A surface that mixes acidic side chains with exposed aromatic and aliphatic ones poses a twofold problem: a binder must cover the nonpolar groups while leaving the charges access to water or a partner. Here that surface belongs to a DUF4303 domain-containing protein from Bacteroidales, and the binder is a 70-residue helical miniprotein. All structures and binding effects are computed rather than measured.

Target sequence: MSKKKKLDISLYKKEMLQLVNEAIEKMKTEKQDFEVFTICIYTDFNSCYSAVCLDRKEHSDKSLAKSRKWEEEQYQRYLMQGNLEQAELFKPSDEVRETNPSEFELSDFVSIENASFPENYEEDYSEECWEIATPILSEVAQIAYKEVKEKLRIHPLFELAINGEEDWYYPIIPIE

Starting binder: MYTRKQRIIRKLLRVVNSYDPDKNPEHEFIIKKLFKLLKDITKEEIKKYFPEDNPDSEKAFKFFKKYKGE

Structure prediction before any mutation:
């Protein structure tokens, strides 16, 4: 009979802080001209994996334009069919940035295979893991916001986000 | 303003469109959670949102079958 293991809270926090530090140092040495518009700190419990993704405004604008072209094409197609309910599902939002970290210019810029995750993690534990992880990841994000703002070149509308159980983009509100 | 169901479907349409197993395989978990939140969705409803002429429909039906058991 195997015992279920839990997320190692203190190790997870250490891992995520170290990952953020790695991203910052790599940006300082390799990407000096990169003005950070968006940064996302991301955990995937199913793959025992976390990453930091970063984006510039110019790249974000191009990504949004592509997505909005697709949305507009679908919107018009369903309007032409008279299917107003379906068309409404494609109406573009007023987002000012790309929020899918896999579409960022520096997707998975640094990553780690988290040792803090349970050895035999399964999909059914993800809700429990997120209840524990979200407060920790939010705390890491507050620290990261201050460090990025202090140490890296940032856009005036800079935003930092984390993922969660139901979405890949939750922007943080910095405490200061 | 969107209802809760509309918000979930809007997200599903976009996640399936952007999903690429070589680029963002971890986003499959988000697709699973979205289907879980669409508790009573039927095959006919999925066909409504992912009609045959939508290039994403094949992916959507694979996930529907996987997570709703059809």
């Amino acid at each position: 009979m195997s015992k279920k293991k839990k997320l190692d809270i203190s190790l997870y926090k250490k891992e995520m802080l170290q990952l953020v530090n790695e991203a910052i140092e790599k940006m300082k040495t390799e990407k000096q001209d990169f003005e950070v518009f968006t940064i996302c700190i991301y955990t995937d419990f199913n793959s025992c994996y976390s990453a930091v993704c970063l984006d510039r405004k110019e790249h974000s604008d191009k990504s949004l334009a592509k997505s909005r072209k697709w949305e507009e094409e679908q919107y018009q197609r369903y309007l032409m069919q008279g299917n107003l309910e379906q068309a409404e599902l494609f109406k573009p939002s007023d987002e000012v940035r790309e929020t899918n970290p896999s579409e960022f210019e520096l997707s998975d810029f640094v990553s780690i295979e988290n040792a803090s995750f349970p050895e035999n993690y399964e999909e059914d534990y993800s809700e429990e893991c997120w209840e524990i992880a979200t407060p920790i990841l939010s705390e890491v994000a507050q620290i990261a916001y201050k460090e990025v703002k202090e140490k890296l070149r940032i856009h005036p509308l800079f935003e930092l986000a984390i993922n969660g159980e139901e979405d890949w983009y939750y922007p943080i509100i910095p405490i200061e | 303003m969107y209802t809760r169901k509309q918000r979930i479907i809007r997200k599903l349409l976009r996640v399936v469109n952007s999903y690429d197993p070589d680029k963002n395989p971890e986003h499959e978990f988000i697709i699973k959670k979205l289907f879980k939140l669409l508790k009573d969705i039927t095959k006919e409803e999925i066909k409504k949102y992912f009609p045959e002429d939508n290039p994403d429909s094949e992916k959507a039906f694979k996930f529907f079958k996987k997570y709703k058991g059809e």

In the starting model, the binder's first helix lays Leu13 against target Leu89 and Phe90, and Arg14 and Asn17 against target Trp70. Binder Lys11, Val15 and Ile30 gather around target Trp168. Each variant is compared with its parent, the best design up to that point.

When K33F is put into the binder's second helix, predicted affinity rises. Lys33 has no lasting contact, whereas the phenylalanine lies along the target loop from Glu165 to Trp168. The loop is acidic, but its backbone, methylene groups and indole probably give a ring enough to pack against. The binder also shifts, bringing its Arg14, Ser18 and Phe29 to target Glu95, Glu103 and Tyr42, respectively. This variant becomes the parent.

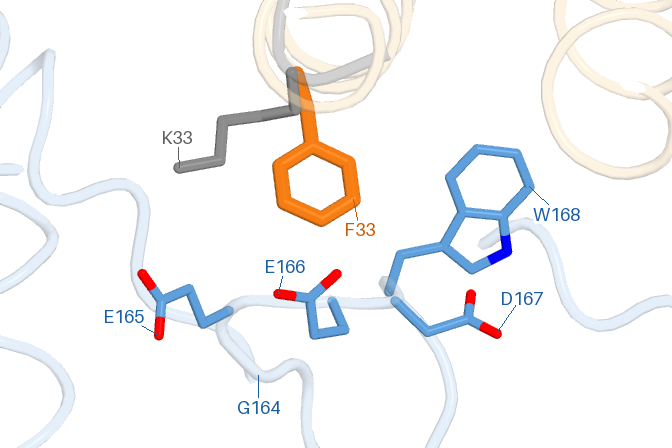
K33F beside target residues Gly164 to Trp168, with the old binder laid onto the new pose, the old side chain gray, the new one orange and target residues blue. Dashes in these pictures mark polar contacts in a single prediction; a bond that most other predictions lack is treated as absent in the text.

Binding is evaluated for K48R, which is predicted neither to help nor to hurt. Either cation at this third-helix position forms a salt bridge with target Glu85. An added backbone hydrogen bond to target Gln86 brings no evident benefit, and Lys48 stays.

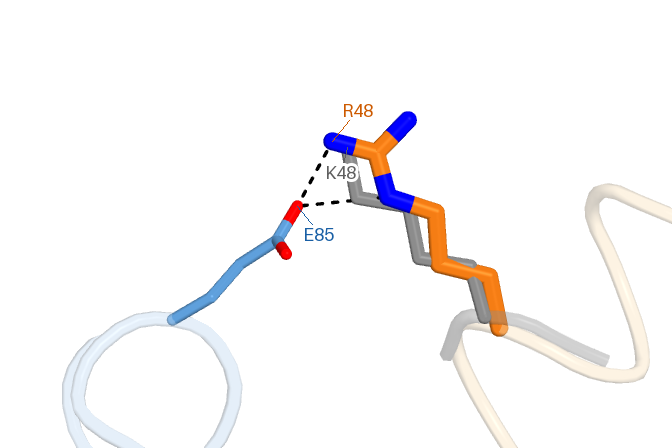
K48R beside target Glu85.

For the R4H variant, computed affinity holds steady. The first helix loses a salt bridge to target Glu166, while binder Asn24 gains a hydrogen bond to target Ser107. The bridge may be worth little, or the changes may cancel. The parent is retained.

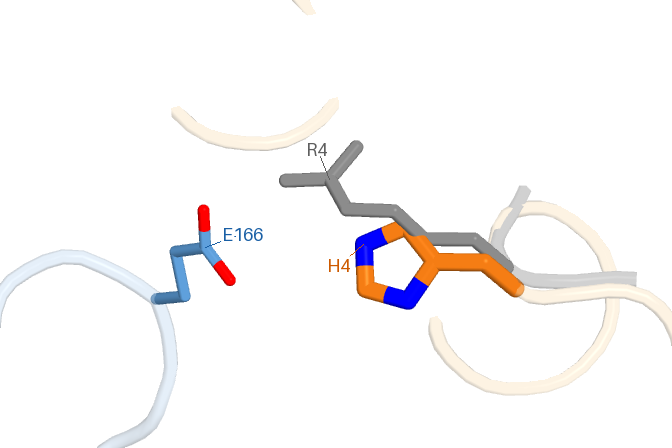
R4H beside target Glu166.

The binder bearing L13I and D56E is predicted to engage the target far less tightly than the parent does. In the parent, Leu13 rests on target Leu89 and Phe90, while Asp56, in the fourth helix, only grazes target Trp70. The variant cannot be placed reliably, so contacts cannot assign the loss to either mutation.

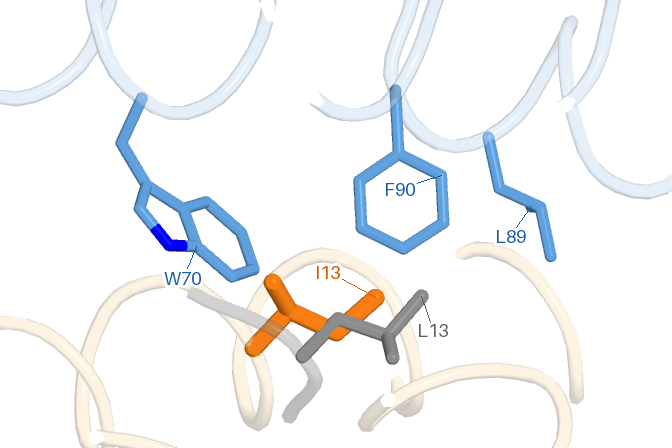
L13I, from the double mutant, with target Trp70, Leu89 and Phe90.

When R14P is introduced, predicted affinity falls sharply, and no dependable complex emerges. Arg14 lies against target Ser67 and Trp70 and pairs with target Glu71 and Glu95. Proline offers neither that reach nor that charge, and, lacking an amide hydrogen, it probably distorts the first helix too.

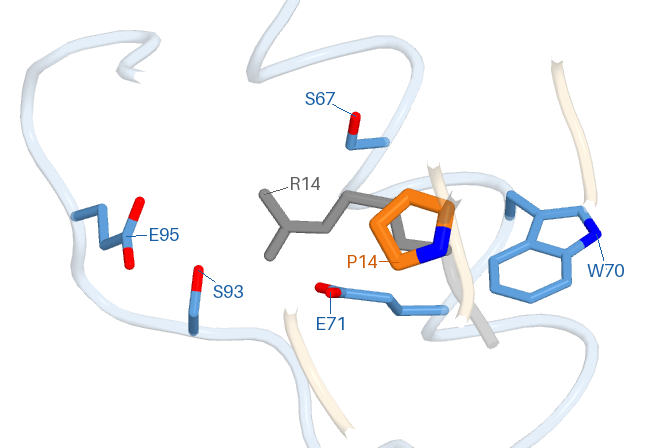
R14P among target Ser67, Trp70, Glu71, Ser93 and Glu95.

Binding is modelled for N17T, which hurts it severely. Asn17 both packs against target Trp70 and hydrogen-bonds to it. The variant's placement is uncertain, but threonine, which branches at its β-carbon, may hold its polar group too close to the backbone to do the same.

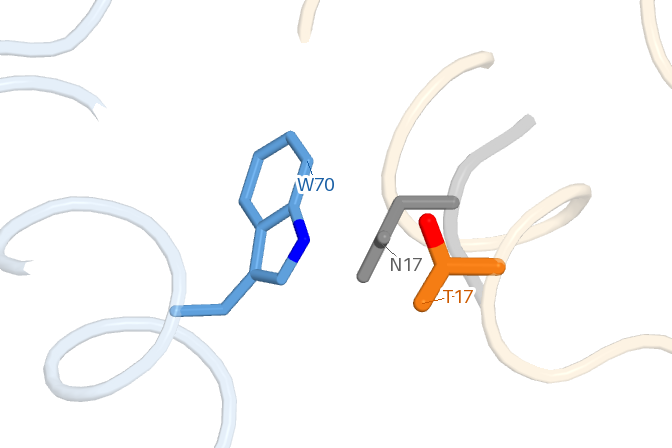
N17T beside target Trp70.

For the L34K variant, predicted affinity declines steeply. Leu34, in the second helix, contacts target Trp168, and with lysine the model finds no convincing arrangement. A likely cause is the cost of placing a charge in the nonpolar cluster around the indole.

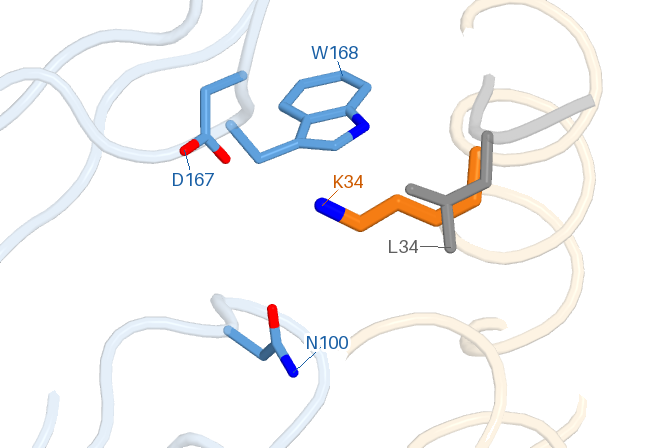
L34K near target Asn100, Asp167 and Trp168.

The binder bearing R10L and F33Y is expected to bind far more weakly than the parent, and its position is unresolved. Arg10, in the first helix, hydrogen-bonds to the backbone of target Leu89 and Lys91, which a leucine side chain cannot do. Tyrosine adds a hydroxyl where Phe33 meets the acidic loop. Either change, or both, could be responsible.

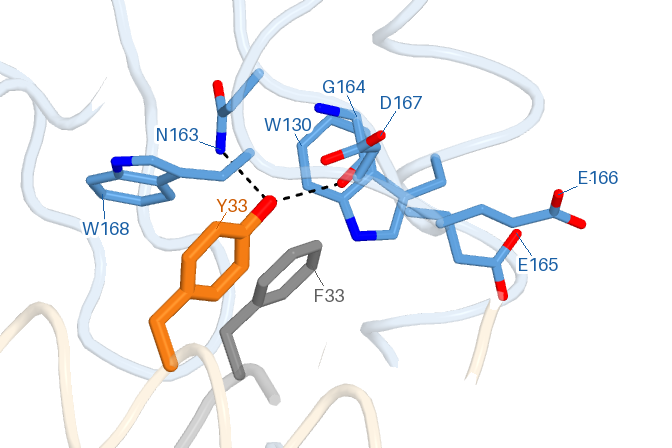
F33Y, from the double mutant, with target Trp130 and Asn163 to Trp168.

When L13I alone goes into the binder, predicted affinity falls. Isoleucine still touches target Leu89 and Phe90 and also reaches Trp70, so the contacts do not explain the loss; β-branching may suit this helical position poorly. The drop is smaller than with D56E present, suggesting that D56E contributes to the double mutant's loss.

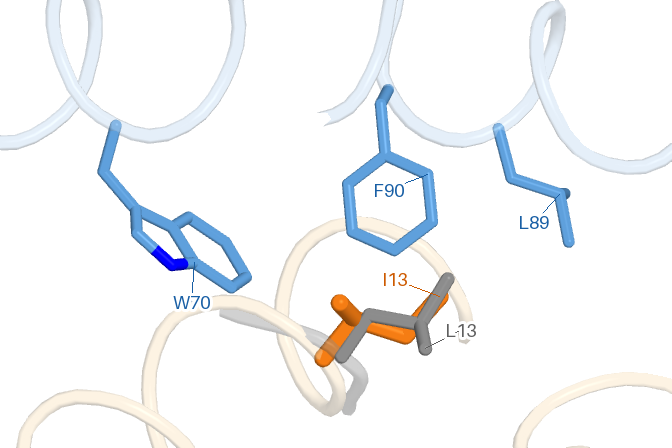
L13I alone, with target Trp70, Leu89 and Phe90.

Binding is computed for I30T, which weakens it greatly. This second-helix position contacts target Trp168 before and after the mutation. Threonine is smaller and more polar, however, and presumably covers the indole less well.

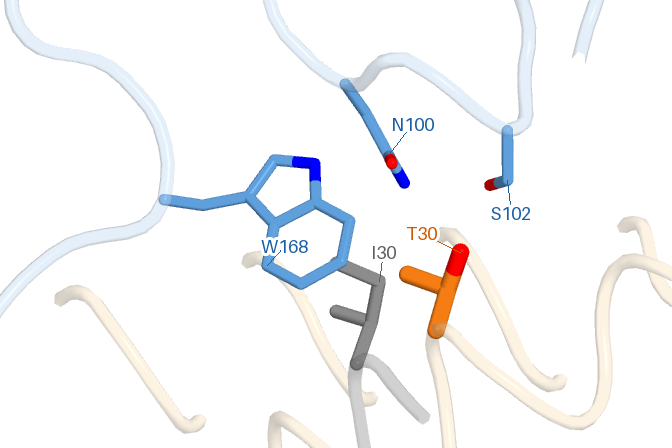
I30T near target Asn100, Ser102 and Trp168.

For the P51M variant, modelled affinity drops steeply, leaving no trustworthy bound structure. Pro51 sits in a binder loop against target Tyr78 and Gln86. Its ring may both supply compact packing and fix the loop's shape, which flexible methionine would not.

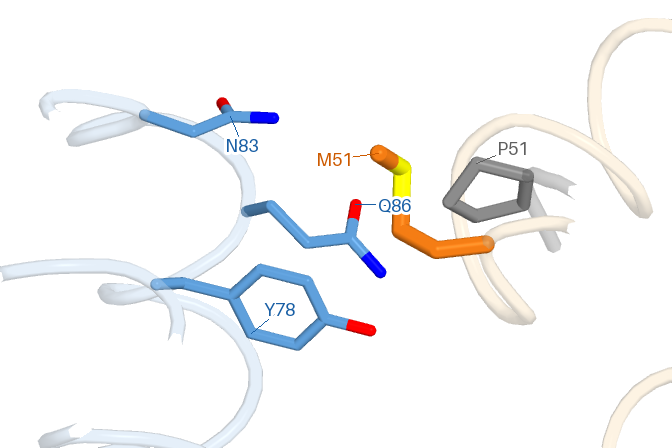
P51M near target Tyr78, Asn83 and Gln86.

The binder bearing L37R is predicted to hold the target less tightly than the parent does. Leu37, in the second helix, leans on target Glu166. Arginine keeps that contact and adds a salt bridge and a hydrogen bond to the glutamate's backbone. These gains may not repay the cost of desolvating and ordering a long, charged side chain.

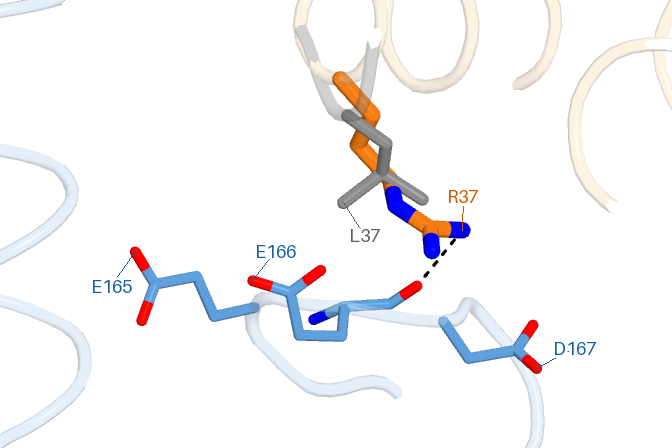
L37R beside target Glu165, Glu166 and Asp167.

When K48Y is put into the binder, predicted affinity holds. A hydrogen bond replaces the salt bridge to target Glu85, and a backbone bond to target Gln86 passes from binder Tyr49 to Tyr48. Together with K48R, this suggests a tolerant position that needs no charge. The parent still carries only K33F.

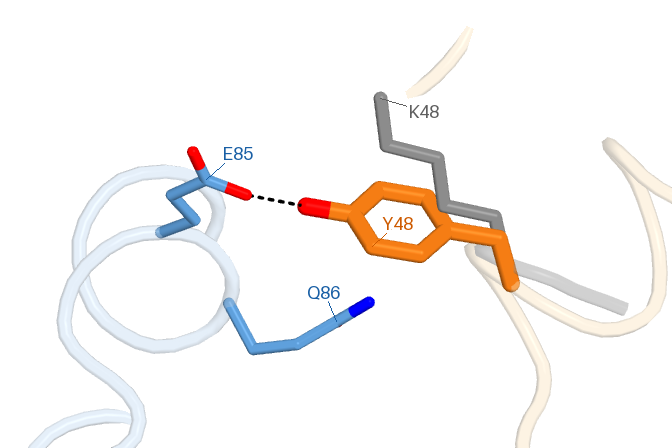
K48Y beside target Glu85 and Gln86.

Binding is evaluated for E26D, which is predicted to hurt it badly. Glu26, in the second helix, lies close to the like charge of target Asp108. Aspartate gains a hydrogen bond to target Ser107 but remains near that charge, and its shorter side chain may have less freedom to escape the repulsion.

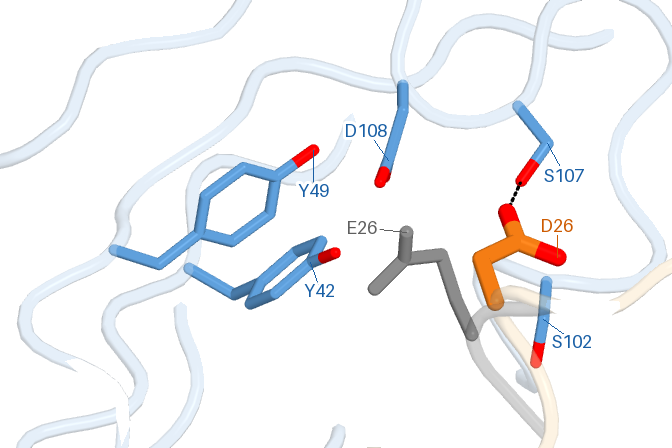
E26D among target Tyr42, Tyr49, Ser102, Ser107 and Asp108.

For the N17H variant, predicted affinity improves. Histidine preserves both the packing and the hydrogen bond with target Trp70. Like asparagine and unlike threonine, it has a planar polar group, and its ring may meet the indole more broadly. Nearby contacts also change, with binder Arg14 losing its bridge to target Glu95, so the explanation is tentative. N17H joins K33F in the parent.

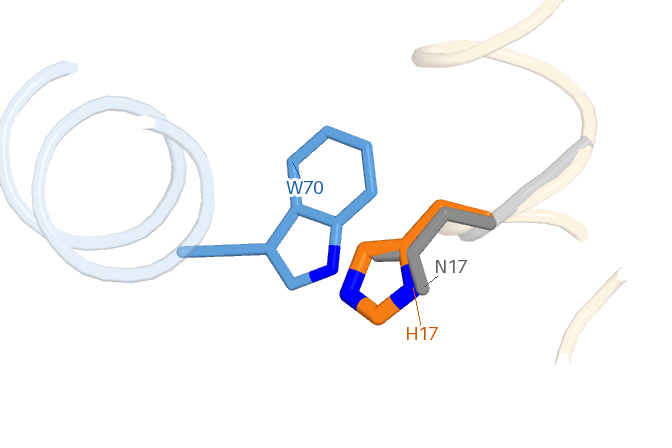
N17H beside target Trp70.

The binder bearing E26L and F29Y engages the target more tightly in the model than the parent does. Leu26 removes the charge near target Asp108 and nestles against target Tyr42, Tyr49, Pro101 and Ser102. One helical turn away, the ring at binder position 29 moves from target Tyr42 and Asp44 to target Ser47 and Tyr49, while binder Ile30 gains contact with target Tyr42. Trading repulsion for nonpolar packing is a plausible benefit, but neither mutation is tested alone. Both are kept.

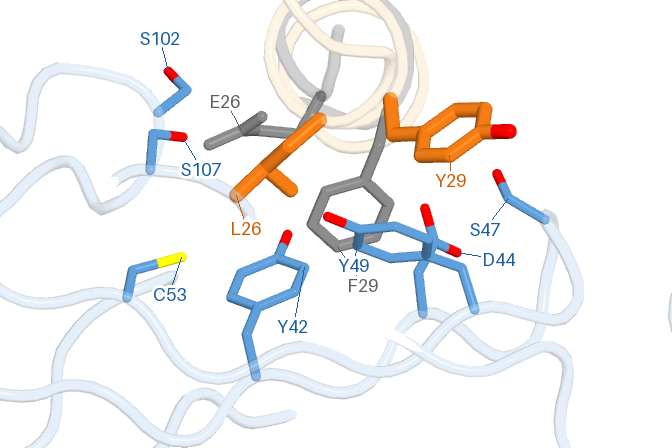
E26L and F29Y among target Tyr42, Asp44, Ser47, Tyr49, Cys53, Ser102 and Ser107.

The best design combines E26L, F29Y, K33F and N17H, and is predicted to bind far better than the starting binder.

Final binder: MYTRKQRIIRKLLRVVHSYDPDKNPLHEYIIKFLFKLLKDITKEEIKKYFPEDNPDSEKAFKFFKKYKGE

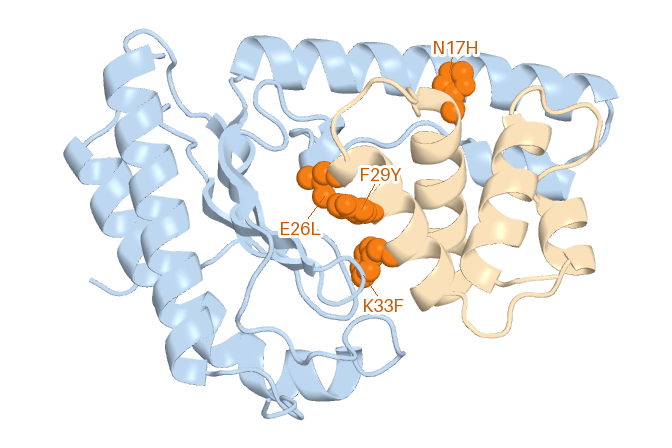
The final complex, with the target pale blue, the binder pale orange and the side chains that differ from the start as orange spheres.

Against this target, the predictions favor a largely nonpolar face on the binder's second helix: Ile30 and Leu34 on target Trp168, Phe33 and Leu37 along the adjoining acidic loop, and the Leu26 and Tyr29 pair by target Tyr42 and Tyr49. On the first helix they favor leucine at 13 against target Leu89 and Phe90, a flat hydrogen-bonding side chain such as histidine at 17 against target Trp70, and arginine at 14 reaching target Glu71 and Glu95. Binder Pro51 appears worth preserving, as does Arg10 on less direct evidence, while positions 4 and 48 tolerate the substitutions tried.

The predictions disfavor proline at 14, β-branched residues at 13 and 17, polar or charged residues at 30 and 34, and aspartate at 26. They also caution against adding cations simply because the target is acidic: at binder positions 33 and 37, a nonpolar side chain is expected to serve better than a positive one.